# Substitutions in an antibody Fv against a helix-hairpin-helix protein

The target is a protein from a Latescibacteria bacterium that contains a class 1 helix-hairpin-helix DNA-binding motif.

Target sequence: MIRAVEPPPADTISRKAPWGRLDLNRATEEELKDLPRIGPELARRIVSYRRENGPFRSVDDLLKVKGIGPKTLKQIRPFVEVAGK

The site combines a long loop, which includes Trp19, Gly20, Arg21 and Asp23, with an acidic helix carrying Glu30, Glu31 and Asp34. Phe79 and the loop around Glu81 complete it.

Starting Fv: VH: QVQLLESGGKLVKPGGSLRLSCAASGFTYSNNEDIWIRQAPGKGLEWISYISSGGSNKIYADSLMGRFTISRDNAKNSLYLQMNSLRTEDTAVYYCARRNFSLRERRRGEEQPLHWGQGTLVTVSS VL: DIVMTQSPLSLPVTPGEPASISCRSSQSLVDIFGNDQLEWYLQKPGQSPQLLIYLASKRASGVPDRFSGSGSGTDFTLKISRVEAEDAGVYYCMQTLELPVTFGGGTKVEIK

Predicted complex (target, then binder):
């Protein structure tokens, strides 16, 4: 049996979302070090990635940063956002 | 010195449109979340809208019935509220407010409180 | 939505006497770091709301030490140890735990 895939809402987030999300394209290296599992080296890599490759287009683009895998992304996702996404 | 300054409030006829602006200055945090709050004459405070720091996430009070749109321009350090199909019950002082974000401060119990502007009066009347 | 309930609605106070205002939330305001996400505001006539207390118990810069906040979870109290004439106005509690941000209905403090 094939499950229908529902698209996410285009222009809103849940009304019960917590405050305080870090914009990946604006966050400083110091701010990024405050994320779960993100130390100085990974914070530097995130900043280097967006300098060299242009702004992140989605939070999932963090997987393209060396040392950030799916487990780390899952823990970071509640605390971050990307402008226009 | 941090400051939020609303502008654009004026007298508008029912059914009209109006755009409010909020200029931010003196904020040193790279991540700021913004809200609009209004207060009708003699009434309490009502949250009406939210926008995330990057502008991607927007939330509205159900009472607005889709008539208002929040936006921000980070290059100009400005927040906007586009109000359409205005009604007499939209008469209020409109405040912008900003919350600076720092996970380090939240973890330490040192999070900064919400910052408020001075308000701008919108009057919707024939 | 988190419902914020204030009492009393009106509080006449003699200058020099203590005052106490209660705020109750429909669910706990404790965040994942253990902080109570509650703020207290005073709105004097003709003015914007001014912050008194944040994180339930921390006094904002410039706020006199006669103002204190206490409580945790769902029950919070603002106390003024010795009310002065300038303390007249409407007091609001506000939760900052989740969106939508919600306010108490207000407590009008009047100086007799």
């Amino acid at each position: 049996m094939i499950r229908a895939v529902e698209p996410p809402p285009a222009d809103t987030i849940s009304r019960k979302a917590p405050w305080g999300r870090l914009d990946l394209n604006r966050a400083t290296e110091e701010e990024l070090k405050d994320l779960p599992r993100i130390g100085p080296e990974l914070a530097r890599r995130i900043v280097s990635y967006r300098r060299e490759n242009g702004p992140f287009r989605s939070v999932d683009d963090l997987l393209k940063v060396k040392g950030i895998g799916p487990k780390t992304l899952k823990q970071i996702r509640p605390f971050v956002e990307v402008a226009g996404k | 010195q941090v400051q939020l300054l609303e502008s654009g409030g004026k007298l508008v006829k029912p059914g009209g449109s109006l755009r409010l602006s909020c200029a931010a200055s003196g904020f040193t945090y790279s991540n700021n979340e913004d809200i609009w709050i209004r207060q009708a004459p003699g009434k309490g405070l009502e949250w009406i809208s939210y926008i995330s720091s990057g502008g991607s996430n927007k939330i509205y009070a159900d009472s607005l019935m889709g008539r208002f749109t929040i936006s921000r321009d980070n290059a100009k350090n400005s927040l906007y509220l586009q109000m359409n199909s205005l009604r007499t019950e939209d008469t209020a002082v409109y405040y912008c407010a900003r919350r600076n974000f720092s996970l380090r401060e939240r973890r330490r119990g040192e999070e900064q409180p919400l910052h408020w502007g001075q308000g701008t009066l919108v009057t919707v009347s024939s | 939505d988190i419902v914020m309930t204030q009492s009393p609605l009106s509080l006449p106070v003699t200058p020099g006497e203590p005052a106490s205002i209660s705020c109750r939330s429909s669910q706990s305001l404790v965040d994942i770091f253990g902080n109570d996400q509650l703020e207290w505001y005073l709105q004097k006539p003709g003015q914007s709301p001014q912050l008194l207390i944040y994180l339930a118990s921390k006094r904002a810069s410039g706020v006199p030490d006669r103002f204190s906040g206490s409580g945790s979870g769902t029950d919070f109290t603002l106390k003024i140890s010795r009310v002065e004439a300038e303390d007249a106005g409407v007091y609001y509690c506000m939760q900052t735990l989740e969106l939508p941000v919600t306010f108490g209905g207000g407590t009008k403090v009047e100086i007799k």

Binder residues carry H: for the heavy chain or L: for the light chain, and unprefixed residues belong to the target. Numbering runs sequentially along each chain. All structures and outcomes come from comparing computer-modelled complexes, with nothing measured. Each variant is built on the reference, the best design so far.

## H:Ser52 to Asp and H:Arg104 to Tyr

H:Ser52 in CDR-H2 hydrogen-bonds to Glu81, and H:Arg104 in CDR-H3 forms salt bridges with Glu30 and Asp34. Judged against the reference, the pair confers diminished predicted binding.

No reliable pose emerges. Both substitutions plausibly clash with an acidic surface, one adding a negative charge and the other removing a positive one.

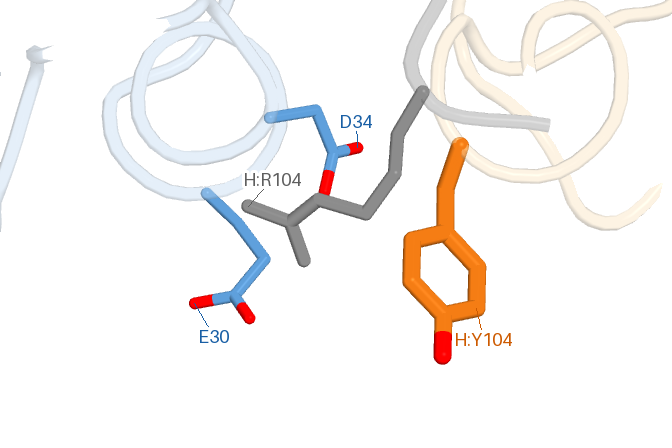
H:Arg104 to Tyr near Glu30 and Asp34, with the old side chain gray, the new one orange and target residues blue. Dashes in these pictures mark polar contacts in a single prediction; a bond that most other predictions lack is treated as absent in the text.

## H:Asn57 to Glu and L:Thr96 to Trp

H:Asn57 in CDR-H2 grazes Arg21 and Glu81, while L:Thr96 in CDR-L3 grazes Trp19. By the model's reckoning, this variant binds about as well as the reference.

H:Glu57 forms a salt bridge with Arg21, but L:Trp96 finds no stable contact and H:Glu33 loses its hydrogen bond to the Gly20 backbone. Gain and loss may cancel.

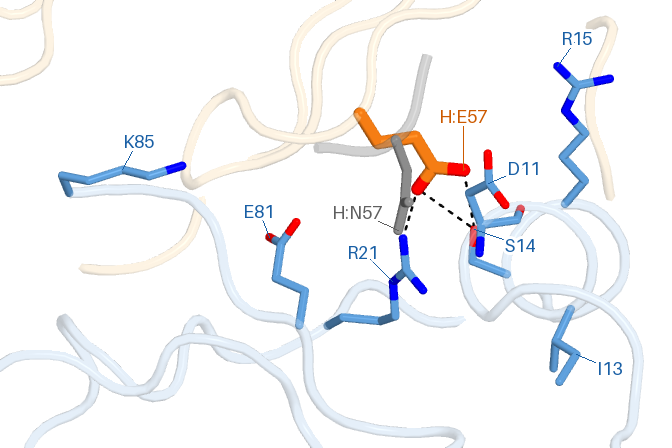
H:Asn57 to Glu, with Arg15, Arg21 and Glu81 among the surrounding residues.

## H:Asn57 to Val

Here the same asparagine, only loosely touching Arg21 and Glu81, changes alone. The predicted effect on affinity is beneficial, and this variant becomes the reference.

H:Val57 packs against Arg21, the pose shifts, and H:Asn31 comes away from Leu22. Arginine's long aliphatic stem probably offers valine a useful surface in this pose.

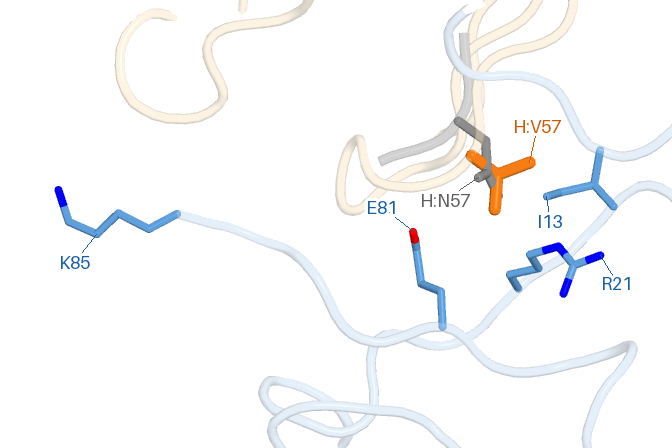
H:Asn57 to Val near Ile13, Arg21, Glu81 and Lys85.

## H:Leu114 to Val

H:Leu114 in CDR-H3 rests against Trp19. After the substitution, the binder is expected to hold the target more loosely than the reference does.

Valine still reaches Trp19, though it may cover the ring less well. Elsewhere, gains and losses are mixed: H:Asn31 trades Glu31 for Leu22 and Asp23, and H:Phe101 leaves Leu22.

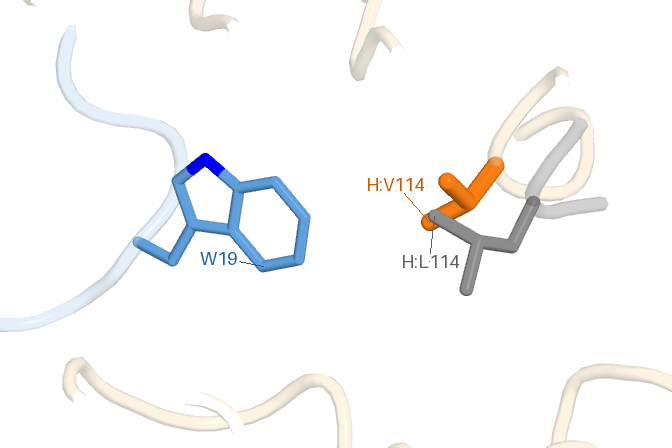
H:Leu114 to Val beside Trp19.

## H:Asn31 to Trp

H:Asn31 in CDR-H1 hydrogen-bonds to Glu31. The modelled complex with this variant is far less tight than with the reference.

The model cannot place the binder with confidence. A bulky indole may be hard to accommodate where a small amide sat.

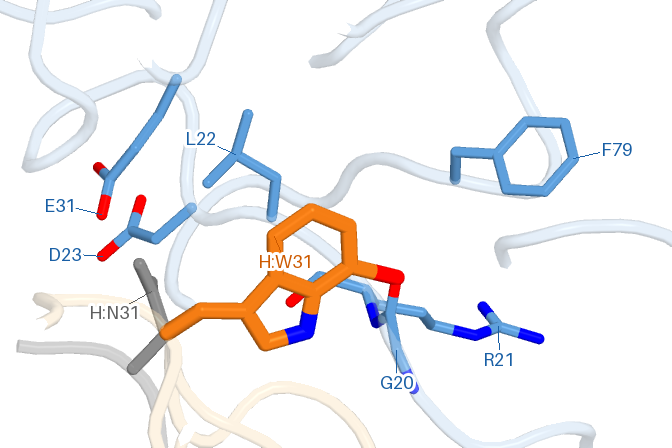
H:Asn31 to Trp, with Gly20 through Asp23, Glu31 and Phe79.

## H:Ile59 to Asp and H:Phe101 to Tyr

H:Ile59 in CDR-H2 lies against Arg15, and H:Phe101 in CDR-H3 covers Gly20, Arg21 and Leu22. Predicted engagement of the target wanes sharply.

In a shifted pose, H:Asp59 merely brushes Lys16. H:Tyr101 hydrogen-bonds to the Gly20 backbone but leaves Leu22, and L:Leu99 loses its backbone bond to Ala17. Lost nonpolar packing is a likely cost, though the two substitutions cannot be separated.

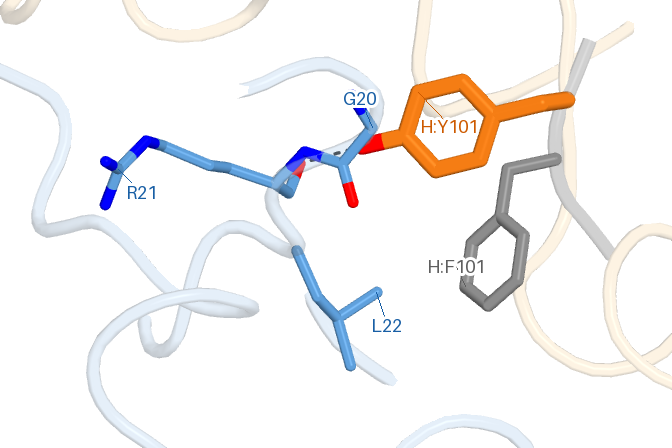
H:Phe101 to Tyr beside Gly20, Arg21 and Leu22.

## H:Gly54 to Phe

H:Gly54 in CDR-H2 bonds to Glu81 through its backbone. Judged against the reference, phenylalanine confers essentially no change in predicted binding.

The ring lies against Arg26, perhaps compensating for the lost hydrogen bond. This position evidently has room for a side chain.

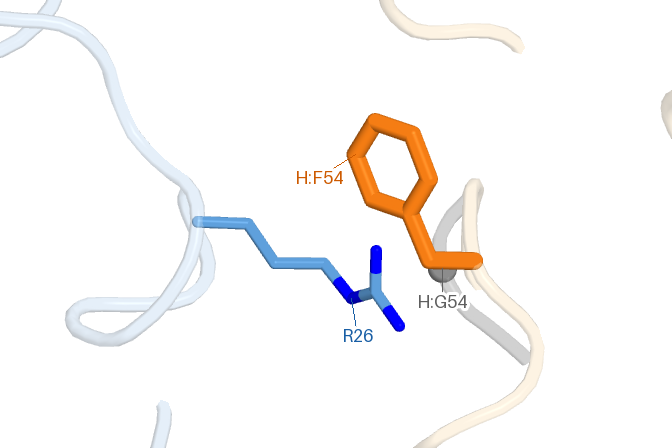
H:Gly54 to Phe near Arg26, with the old binder laid onto the new pose.

## H:Ser52 to Arg

H:Ser52 offers its hydroxyl to Glu81. By the model's reckoning, the arginine variant is a weaker binder than the reference.

H:Arg52 makes a salt bridge with Glu81 and bonds to the Pro18 backbone. However, the pose shifts, H:Ser56 loses Glu81, and H:Glu33 loses contacts with Gly20 and Arg21. Complementary charge apparently does not repay the disturbance to its neighbors.

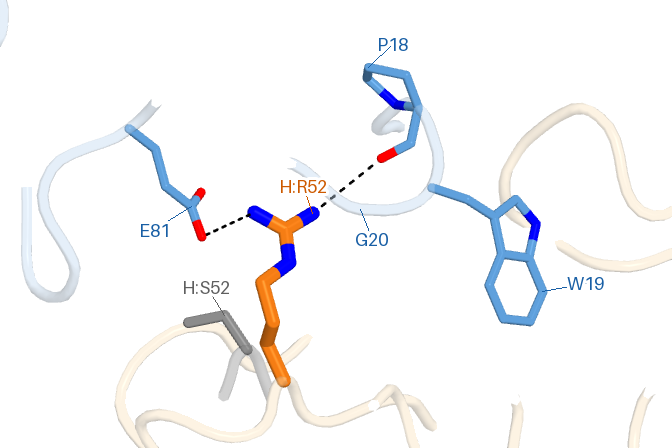
H:Ser52 to Arg, with Pro18, Trp19, Gly20 and Glu81.

## H:Glu33 to Val and L:Pro100 to Gln

H:Glu33 in CDR-H1 packs against Trp19 and Gly20 and bonds to the backbone of Gly20 and Arg21. L:Pro100 in CDR-L3 skims Arg15. The expected effect on affinity is detrimental.

L:Gln100 gains a hydrogen bond to Arg15, while H:Val33 keeps only the Trp19 packing. Valine's side chain cannot hydrogen-bond, which may outweigh the new contacts.

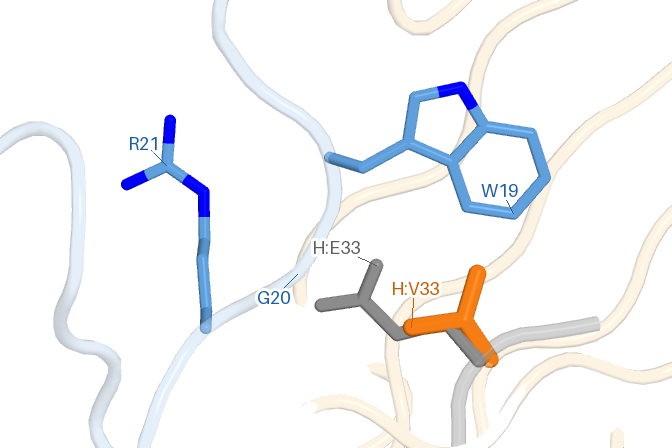
H:Glu33 to Val beside Trp19, Gly20 and Arg21.

## L:Leu97 to Arg

L:Leu97 in CDR-L3 lightly touches Pro18 and Trp19. With arginine, the binder is predicted to grip the target more loosely than the reference does.

L:Arg97 only grazes Trp19. Despite some gains elsewhere, H:Leu114 leaves Trp19 and L:Leu99 loses its backbone bond to Ala17, suggesting that arginine unsettles the packing around the tryptophan.

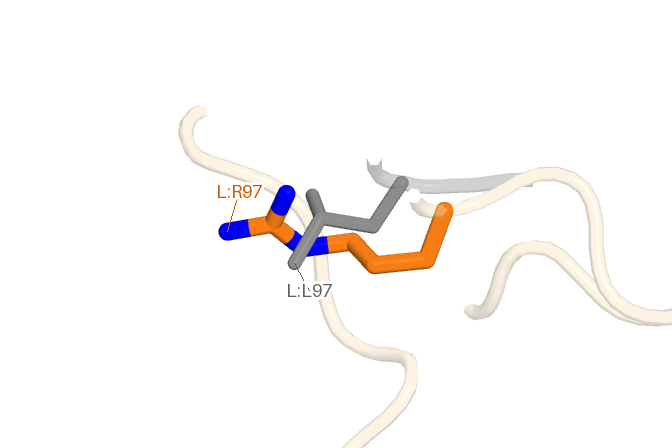
L:Leu97 to Arg, with no target residue close enough to be drawn.

## H:Ser52 to Asn and H:Gly55 to Tyr

H:Ser52 hydrogen-bonds to Glu81, which H:Gly55 scarcely reaches. The modelled complex is less tight than that of the reference.

H:Asn52 keeps the bond, and H:Tyr55 finds no lasting partner. As the pose shifts, H:Ser56 loses Glu81 and H:Asn31 loses Glu31. Every variant replacing H:Ser52 has fared worse, hinting that space here is limited.

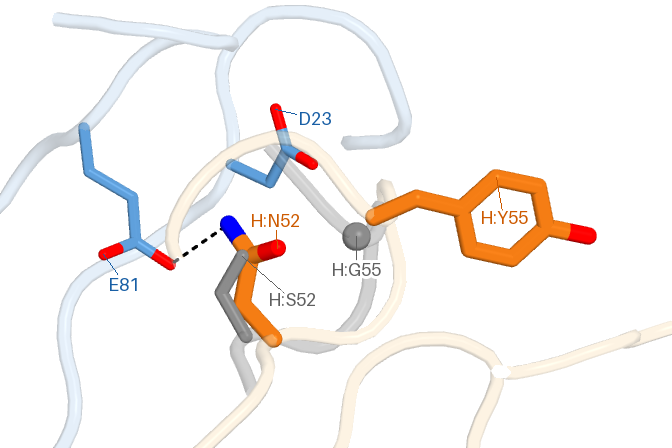
H:Ser52 to Asn and H:Gly55 to Tyr near Asp23 and Glu81, with the old binder laid onto the new pose.

## H:Asn31 to Trp and H:Arg106 to Val

H:Asn31 bonds to Glu31, and H:Arg106 in CDR-H3 bonds to the Trp19 backbone. Predicted engagement of the target wanes.

H:Val106 makes no steady contact. In a shifted pose, H:Trp31 covers Gly20, Arg21 and Leu22, exactly the residues that H:Phe101 loses. The two rings seem to compete for one patch.

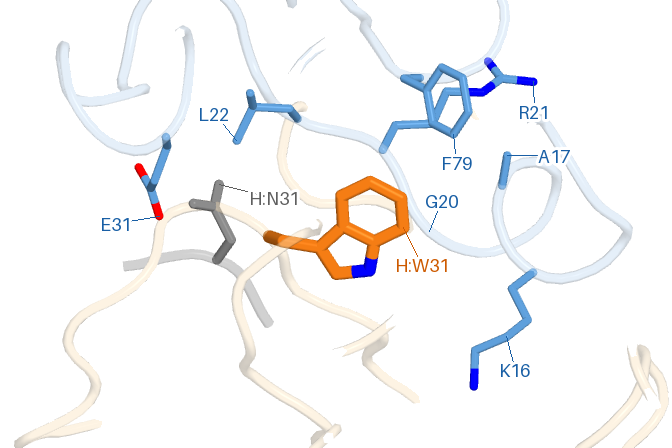
H:Asn31 to Trp, with Gly20, Arg21, Leu22 and Glu31 among the nearby residues.

## H:Arg106 to Met

The arginine that bonds to the Trp19 backbone now changes alone. Judged against the reference, methionine confers diminished predicted binding.

H:Met106 has no persistent contact with the target. Like valine, it lacks a side-chain donor for the backbone carbonyl, which probably explains the loss.

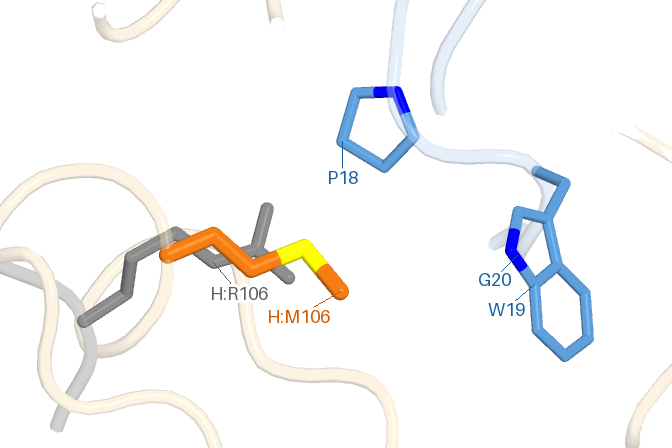
H:Arg106 to Met near Pro18, Trp19 and Gly20.

## H:Glu33 to Gln and H:Gly54 to Ser

H:Glu33 touches Trp19 and bonds to the backbone of Gly20 and Arg21, while the H:Gly54 backbone bonds to Glu81. By the model's reckoning, this variant is a far stronger binder, and it becomes the reference.

H:Gln33 keeps both backbone bonds and adds a hydrogen bond to Trp19, while H:Ser54 bonds to Asp23. The pose shifts: H:Tyr50 and H:Arg99 gain contacts with Trp19, as H:Ser52 and H:Ser56 release Glu81 and H:Asn31 releases Glu31. An amide can both donate and accept hydrogen bonds, which may suit this loop better than a carboxylate. Still, the credit belongs to the pair.

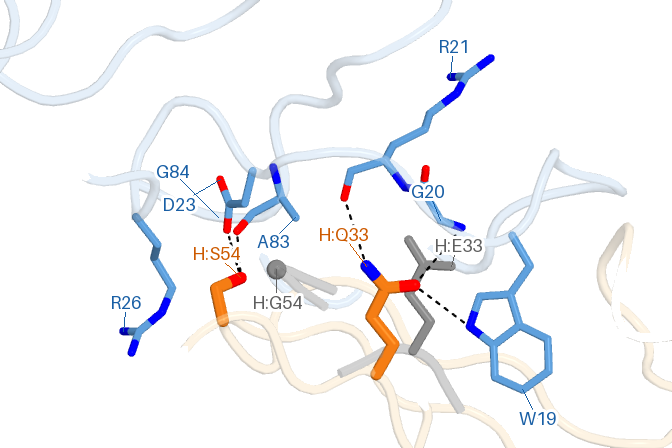
H:Glu33 to Gln and H:Gly54 to Ser, with Trp19, Gly20, Arg21 and Asp23 among the residues drawn.

## H:Lys58 to Leu and L:Phe33 to Arg

H:Lys58 in CDR-H2 skims Thr12, Ile13 and Ser14, and L:Phe33 in CDR-L1 packs against Phe79. The predicted effect on affinity is detrimental.

H:Leu58 only brushes Asp11. L:Arg33 still meets Phe79, but H:Leu103 loses that ring and H:Ile59 loses Ser14. A charge may disrupt the hydrophobic cluster at Phe79, although either substitution could be responsible.

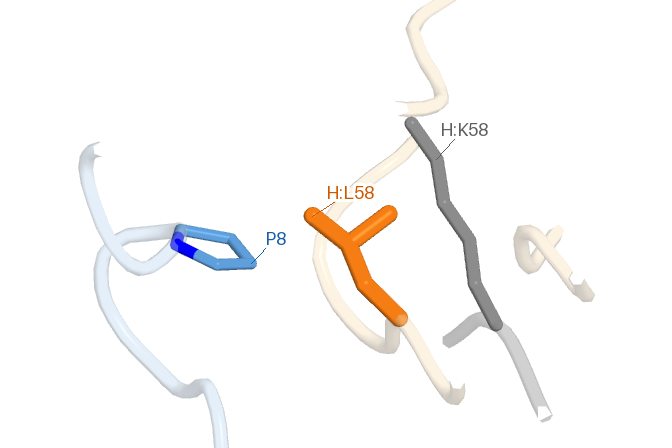
H:Lys58 to Leu near Pro8.

## H:Val57 to Asn and L:Leu97 to Ile

In the current pose, H:Val57 rests on Ala83, and L:Leu97 makes a backbone-to-backbone hydrogen bond with Trp19. After these substitutions, the binder is expected to hold the target more tightly, and the variant becomes the reference.

L:Ile97 preserves the backbone bond. H:Asn57 bonds to Glu81 and the backbone of Val82 and Gly84, and H:Ser56 gains a bond to Asn25. The restored asparagine seems to find partners that the starting pose denied it, though isoleucine may also contribute.

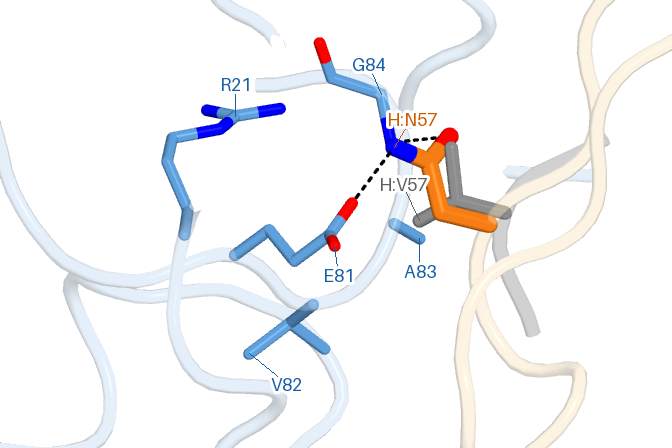
H:Val57 to Asn near Arg21 and Glu81 through Gly84, with the old binder laid onto the new pose.

## The resulting design

The best design overall carries H:Glu33 to Gln, H:Gly54 to Ser and L:Leu97 to Ile, with H:Asn57 back as it began. It is predicted to bind far better than the starting Fv, through a confidently modelled interface.

Final Fv: VH: QVQLLESGGKLVKPGGSLRLSCAASGFTYSNNQDIWIRQAPGKGLEWISYISSSGSNKIYADSLMGRFTISRDNAKNSLYLQMNSLRTEDTAVYYCARRNFSLRERRRGEEQPLHWGQGTLVTVSS VL: DIVMTQSPLSLPVTPGEPASISCRSSQSLVDIFGNDQLEWYLQKPGQSPQLLIYLASKRASGVPDRFSGSGSGTDFTLKISRVEAEDAGVYYCMQTIELPVTFGGGTKVEIK

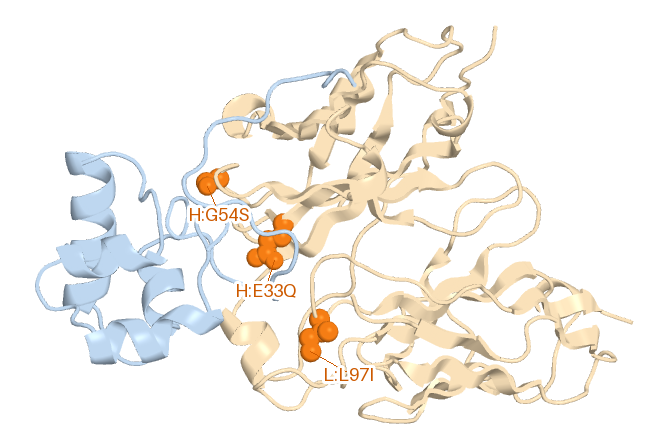
The whole complex, with the target pale blue, the binder pale orange and side chains that differ from the start as orange spheres.

## What this target asks of a binder

The predictions favor enclosing Trp19 with nonpolar side chains, including H:Ile35, H:Tyr50, H:Leu114, L:Leu99 and L:Val101, while H:Gln33, H:Arg99 and H:Arg106 hydrogen-bond to the loop's backbone. Hydrophobic cover continues with H:Phe101 over Gly20 through Leu22, and with H:Leu103, L:Ile32 and L:Phe33 at Phe79.

Glu30 and Asp34 pair with a positive charge at H:Arg104. In CDR-H2, small polar residues are favored: H:Ser52 and H:Ser54 at Asp23 and, in this pose, H:Asn57 along Glu81 through Gly84.

The predictions disfavor tryptophan in place of H:Asn31, larger replacements for H:Ser52, shortening H:Leu114, arginine in place of L:Leu97, and removing the donor at H:Arg106. They also caution against counting on a new salt bridge when it costs neighboring contacts.